Student: One lysine on the target has binder side chains gathered all around it. What are we looking at?

Tutor: A MarR family protein from Propionibacterium, possibly just one domain, with a 69-residue minibinder. The structures and every shift in binding come from computation, not measurement.

Student: The target reads: MCADMVEATRQTSVDALQRIRETRELVARISPAIRRGGLSLEAFLALSALQGASPRGLSMSELAKSTGATPPTLTRHIDTLAARSMVYREIDVRDRRSTVIHISKIGRAAISRIDEQLDAMV

And the starting binder reads: PPMTEAEARRALDELIDRQADRFDRDGVPLEVVYAAFRTEVERIVRDNPHIRIAEYYRRYEATLDEFEA

Modelled complex:
Amino acid sequence: MCADMVEATRQTSVDALQRIRETRELVARISPAIRRGGLSLEAFLALSALQGASPRGLSMSELAKSTGATPPTLTRHIDTLAARSMVYREIDVRDRRSTVIHISKIGRAAISRIDEQLDAMV
Amino acid sequence: PPMTEAEARRALDELIDRQADRFDRDGVPLEVVYAAFRTEVERIVRDNPHIRIAEYYRRYEATLDEFEA
Repeated sequence: MCADMVEATRQTSVDALQRIRETRELVARISPAIRRGGLSLEAFLALSALQGASPRGLSMSELAKSTGATPPTLTRHIDTLAARSMVYREIDVRDRRSTVIHISKIGRAAISRIDEQLDAMV
Repeated sequence: PPMTEAEARRALDELIDRQADRFDRDGVPLEVVYAAFRTEVERIVRDNPHIRIAEYYRRYEATLDEFEA
């Protein structure tokens, strides 16, 4: 392996670690506002993805891809949001064995309150 | 016997009116009327799962928005 390839590989790894560190710092900075809004980070990410997909909604698999959550973990968070009336489900007209998840008015209000707190942090 | 599609759609229309009236006229908190709406939608469409409930949710939410204005 030539020296140029070894150096390029190391620079790529350093860049990736820097982005990971920056992301962790951002999450730590925004987490208090999300918790004050009554949501876990994963629930907030799910609601945000659903808001961006409104009015179409998202399947569970689309939501898992968008948030990076595993399906069992995501199902638990969606069940909790549904019990709080922040989301609702309907059968996918294209595939009756799957559901489409939609954000509700209550879910949108929760996002708006958190967004206001995040905007105030600048 | 199971609810027909026409009966379910009529029940959904009536549900919107009933829960919106509870919010507007009786002062029932938004979260309470919304949870009742969700629960009843699930019951009404049990035998008619093909009904697109998103349209009914959007109509309900638009009515609630008018009463909050």

How do they meet?

Tutor: That lysine is target K105. Binder L30, E61 and L64 rest against it, while D65 and E68 form salt bridges with it. The binder's second helix also reaches target S85, and the start of its third helix hydrogen-bonds to the strand residue E90. We compare each design with the template, the best binder so far.

Student: How does the binder with A35P compare with the starting template?

Tutor: It is predicted to bind more tightly and becomes the template. Proline, like alanine, only grazes target S85 from the second helix, but binder Y34 now reaches target K105 and binder H50 meets target R96. Proline restricts the backbone, so it may help by positioning other residues.

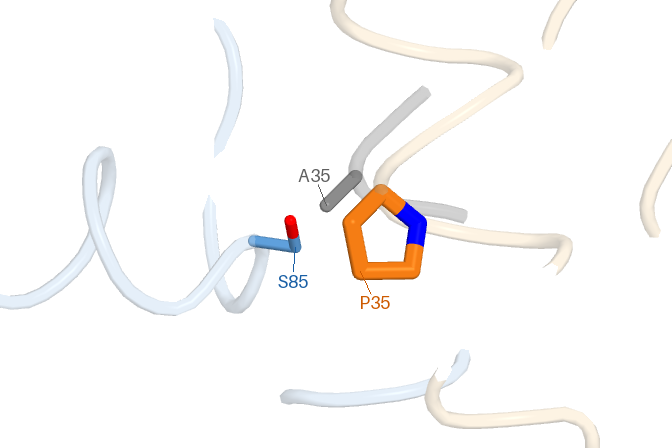
A35P beside target S85, with the old side chain gray, the new one orange and target residues blue. Each close-up shows one of several predicted models, with close polar atoms joined by dashes; only those that persist from model to model count as bonds in the text.

Student: Is P35L/H50D/E61Q tolerated without loss of affinity?

Tutor: No, predicted affinity falls sharply, and no reliable pose emerges. The proline goes, as does the loop histidine against target R96. In the third helix, glutamine lacks the charge that paired binder E61 with target R108. Any of these could matter.

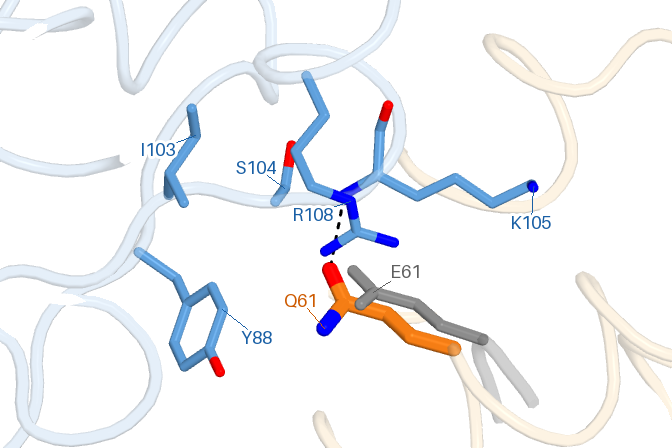
E61Q with target Y88, S104, K105 and R108.

Student: Does A54G make the binder stickier?

Tutor: No, it is modelled as less sticky. Glycine keeps the backbone hydrogen bond to target E90 but has no methyl group to lay against target H102. Binder H50, R52 and I53 also lose interactions, suggesting that alanine steadies this end of the third helix.

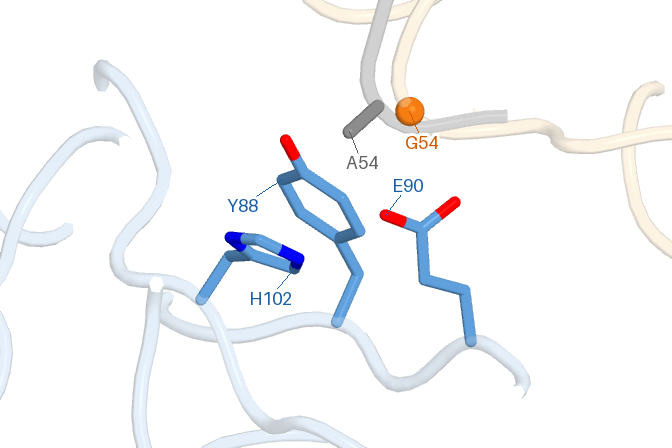
A54G with target Y88, E90 and H102.

Student: If Y34Q were built, would it beat the template?

Tutor: Probably not; it should fall far short, and its placement is uncertain. The tyrosine on the second helix spreads across target S85, S104, K105 and I106. A flexible, polar glutamine presumably cannot stand in for that broad ring.

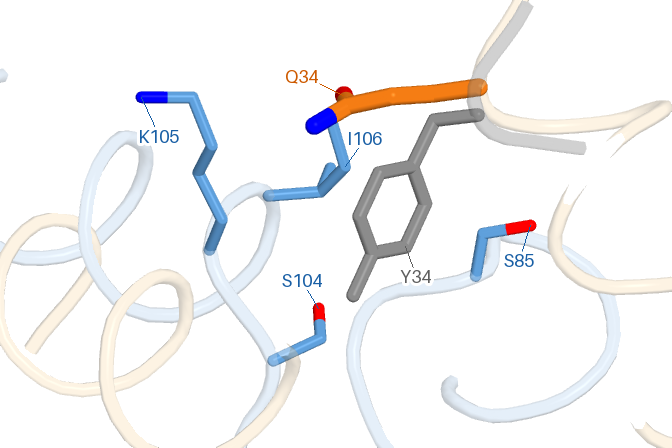
Y34Q laid onto the earlier pose, with target S85, S104, K105 and I106.

Student: How does H50S/R52K/I53H bind by comparison?

Tutor: More weakly, by prediction. In the binder's loop, serine gives up target R96, and lysine merely brushes target V93, without arginine's salt bridge to target E90. The new histidine bonds to the backbone of target R89, but binder positions 53 and 54 both lose their backbone bonds to E90. Binder R58 gains a salt bridge there, apparently too little to compensate.

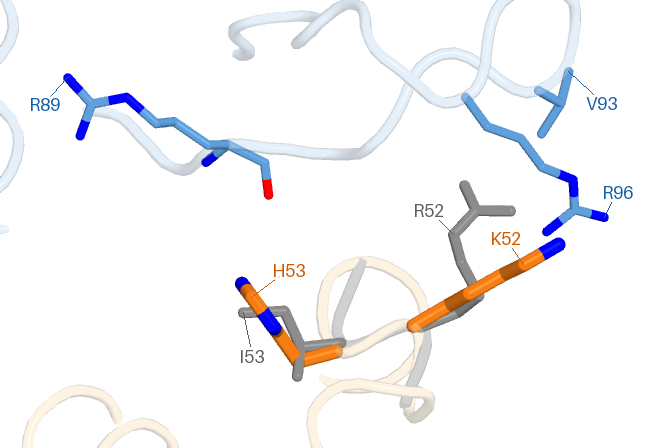
R52K and I53H with target R89, V93 and R96, the old binder laid onto the new pose.

Student: Is L30M/Y34W/R38Q tolerated?

Tutor: No, much of the computed affinity is lost. All three lie in the second helix. Methionine keeps target K105 but loses I106, and tryptophan loses target S85. Glutamine trades arginine's hydrogen bond to S85 for one to the backbone of target V87. Binder R52 also loses its salt bridge. The larger ring may fit poorly, but it isn't tested alone.

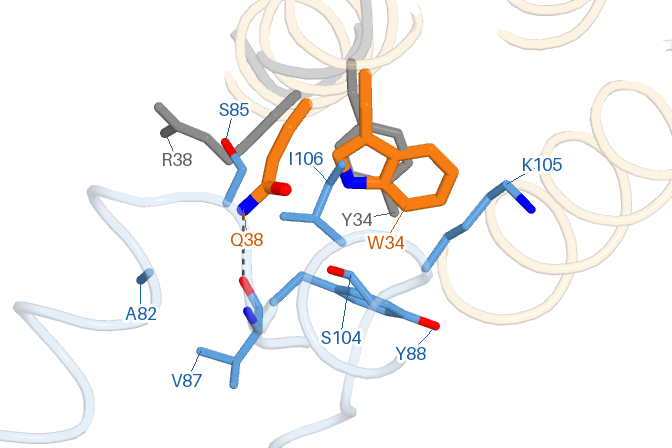
Y34W and R38Q with target S85, V87, S104, K105 and I106.

Student: Does R38Y/D65E make it stickier?

Tutor: No, it is expected to be far less sticky. Tyrosine lies against target A82, S85 and Y88 but lacks the hydrogen bond to S85, and binder Y34 and H50 each lose a contact. The longer glutamate pairs with target R108 as well as K105. Perhaps the ring disturbs the fit; the new contacts alone would not suggest such a drop.

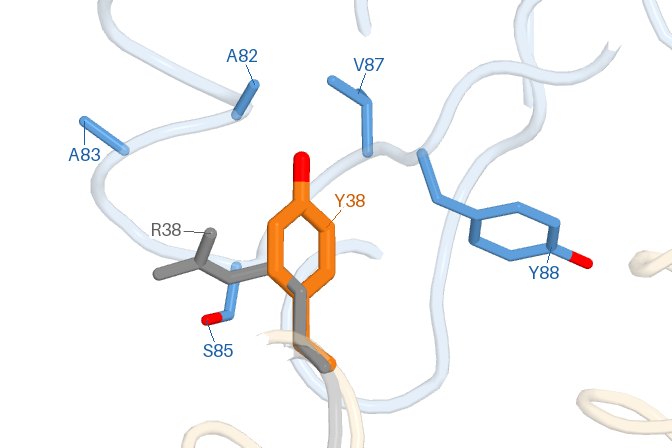
R38Y with target A82, S85, V87 and Y88.

Student: Would D65W, once built, outdo the template?

Tutor: Probably not; it is predicted to fall well short, with no dependable pose. Aspartate, late in the third helix, pairs with target K105. Tryptophan removes that charge and adds bulk, and either could be the trouble.

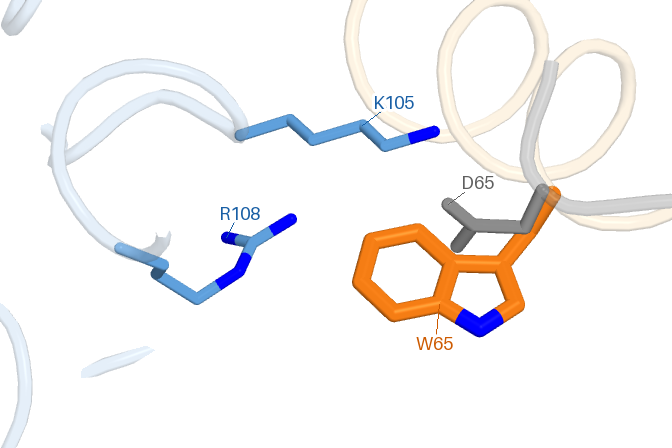
D65W with target K105 and R108.

Student: How does P49L/E68S compare?

Tutor: Its modelled binding is weaker. Proline in the binder's loop sits against target I91, whereas leucine hardly reaches it, and binder H50 leaves target R96. At the binder's tail, serine loses the salt bridge to target K105. Loop shape and charge are both plausible causes.

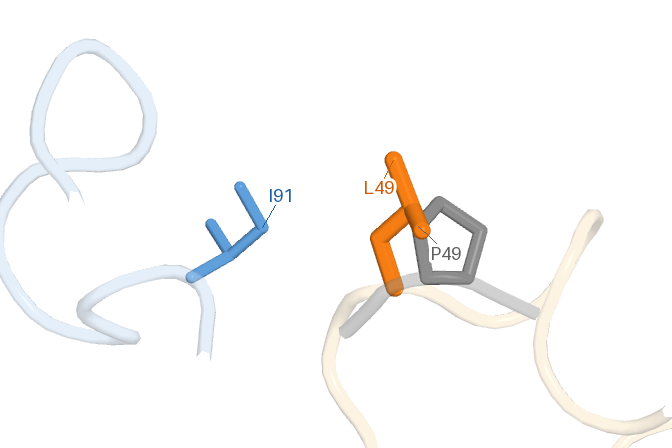
P49L with target I91.

Student: Can the binder take Y57S without losing affinity?

Tutor: No, the predicted loss is large, and the binder finds no convincing position. Its tyrosine on the third helix leans on target Y88. Serine is probably too small to fill the space between them.

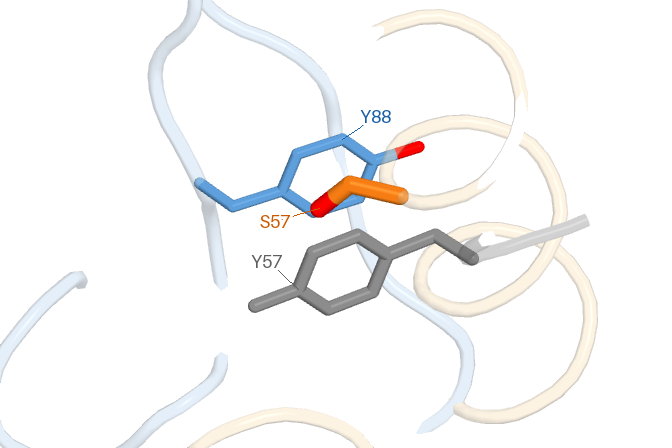
Y57S laid onto the earlier pose, with target Y88.

Student: Is R52E any stickier?

Tutor: No, about equally sticky in the model, so the template stays. Reversing this loop residue's charge removes the salt bridge to target E90, but glutamate still touches target V93. The bridge seems dispensable, perhaps because water competes well for such charges.

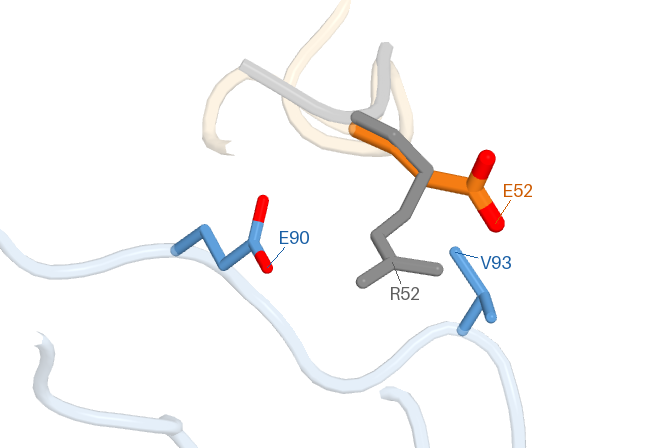
R52E with target E90 and V93.

Student: Suppose L30K/E61I were made. Would it beat the template?

Tutor: Unlikely; it should fall far behind. The pose changes, and neither new residue holds a steady contact. Lysine puts a positive charge where leucine lay against target K105 and I106. Isoleucine cannot reproduce glutamate's hydrogen bond to the K105 backbone or its salt bridge to target R108. Both seem ill suited to this positive patch.

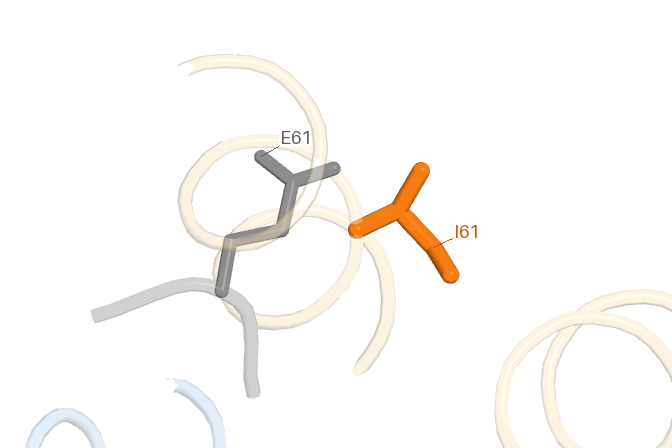
E61I, with the old binder laid onto the new pose and no target residue close enough to draw.

Student: How does L30I/R38Q bind next to the template?

Tutor: More tightly, the prediction says, and both replacements carry forward. Isoleucine keeps leucine's contacts with target K105 and I106. Glutamine retains the hydrogen bond to target S85 and adds one to the backbone of target V87, as an amide is well equipped to do. Credit can't be divided, though R38Q's presence here points to L30M or Y34W in that earlier loss.

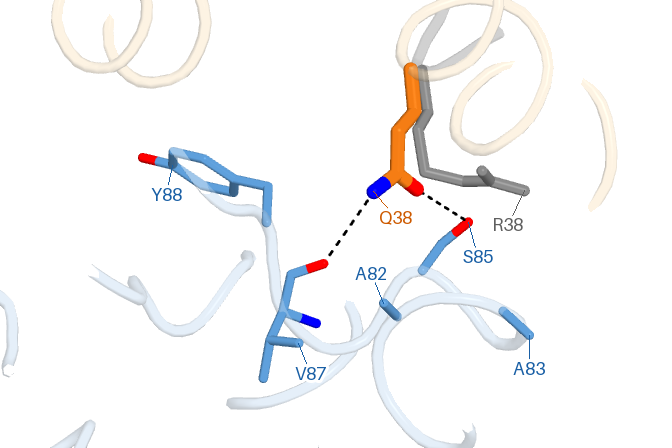
R38Q with target A82, S85, V87 and Y88.

Student: Is A54N/Y57R/D65N tolerated?

Tutor: No, computed affinity drops steeply, leaving no trustworthy pose. Along the third helix, the design enlarges the alanine beside target H102, removes the ring against target Y88, and neutralizes a partner of target K105. Each position has already proved sensitive on its own.

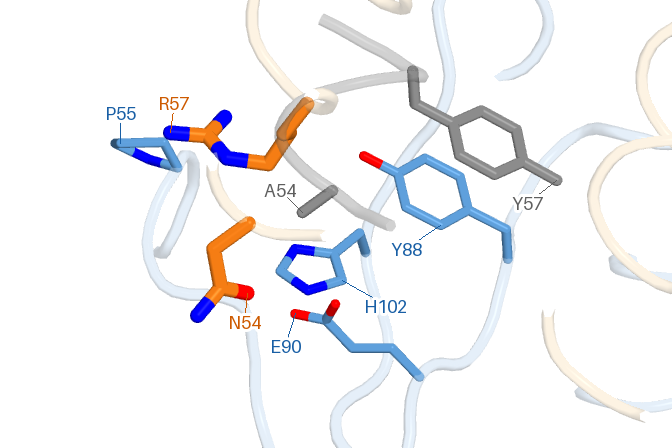
A54N and Y57R laid onto the earlier pose, with target P55, Y88, E90 and H102.

Student: Does R58Y/L64G add stickiness?

Tutor: No, it is predicted to be much less sticky, with no clear pose. Arginine only skimmed target P55, while leucine lay against target K105. Glycine removes that nonpolar support and may loosen the third helix, though the tyrosine could also be responsible.

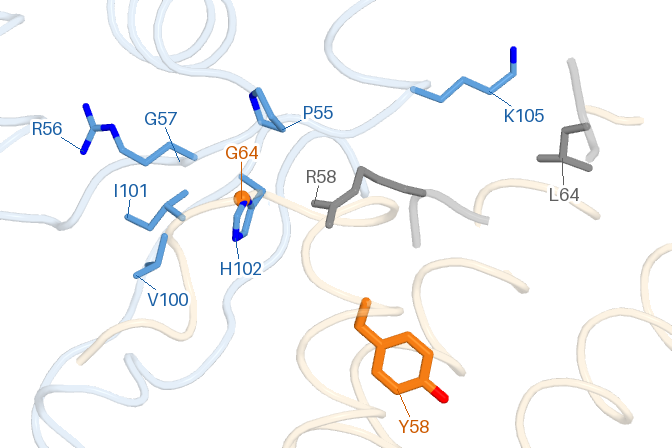
L64G and R58Y laid onto the earlier pose, with target P55, H102 and K105.

Student: If built, would D13S/V45G/H50E come out ahead?

Tutor: Probably not; they should be about even, so the template stands. Binder positions 13 and 45, in the first and second helices, have no steady target contact before or after. Glutamate barely reaches target R96 despite their opposite charges, so the histidine's closer contact appears optional.

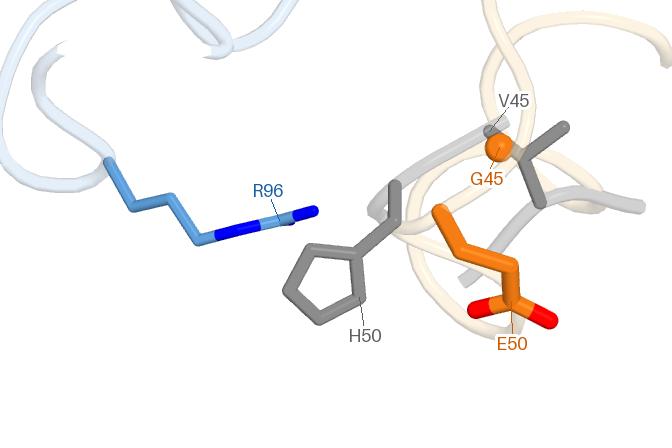
H50E and V45G, with target R96.

Student: How does V41A/V45G/R58Q compare?

Tutor: It is predicted to bind more tightly and becomes the template. Binder position 41, in the second helix, stays clear of the target, and G45 just grazes target I91. Glutamine turns arginine's faint touch on target P55 into a hydrogen bond to its backbone. That is a plausible source of the gain, but the smaller side chains might also help the binder settle.

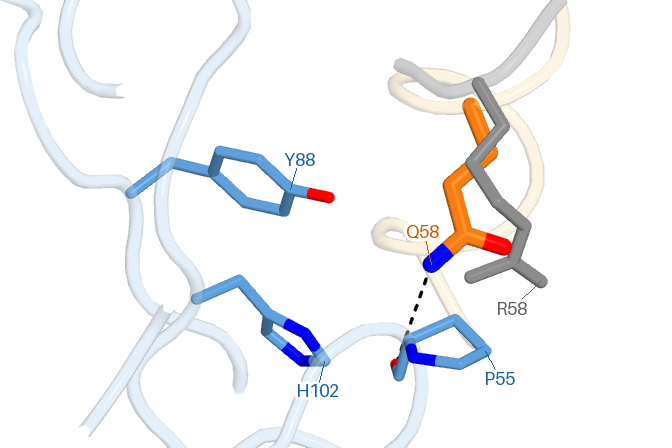
R58Q with target P55, Y88 and H102.

Student: Is I53Q tolerated without loss?

Tutor: No, predicted affinity declines. The backbone bond to target E90 survives, but the isoleucine's packing there is gone, and binder P49 and H50 lose target I91 and R96. The nonpolar side chain may help hold the neighboring loop in place, which would also fit the earlier design containing I53H.

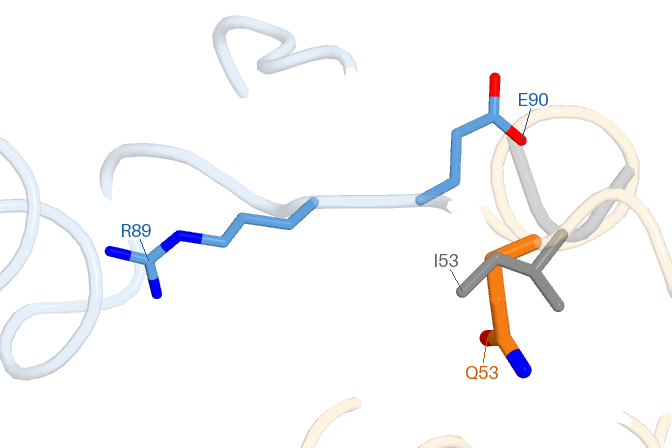
I53Q with target R89 and E90.

Student: Which design is best overall?

Tutor: The one carrying L30I/A35P/R38Q/V41A/V45G/R58Q. It is predicted to bind far better than the start, with a confidently modelled interface. Its sequence is: PPMTEAEARRALDELIDRQADRFDRDGVPIEVVYPAFQTEAERIGRDNPHIRIAEYYQRYEATLDEFEA

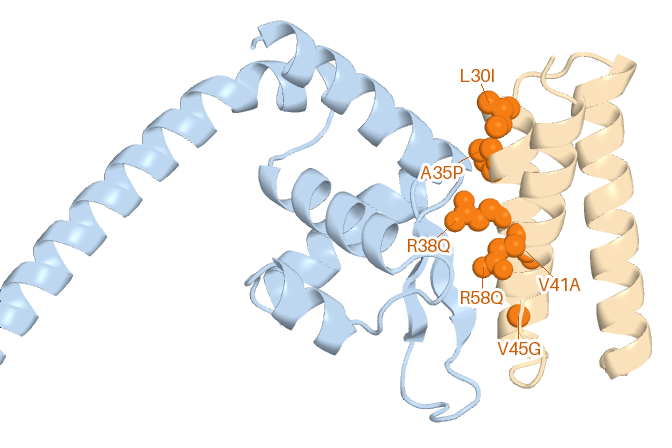
The final complex, target pale blue and binder pale orange, with side chains that differ from the start as orange spheres.

Student: So what does this target want from a binder?

Tutor: Around target K105, I106 and R108, the predictions favor nonpolar side chains at binder positions 30 and 64, tyrosine at 34, and acidic residues at 61, 65 and 68. The evidence is firmest for Y34 and D65, which were replaced singly.

Along the target's strands, they favor binder Y57 against target Y88, with binder I53 and A54 offering backbone bonds to target E90 and the alanine's methyl meeting target H102. Proline suits binder position 35 and perhaps 49. Glutamines at 38 and 58 reach target backbone, though each arrived alongside other replacements. Binder positions 50 and 52 look more forgiving.

They argue against trading either tyrosine for a smaller polar residue, putting glycine at 54, making 53 polar, or swapping the acids near the target's lysine for nonpolar bulk.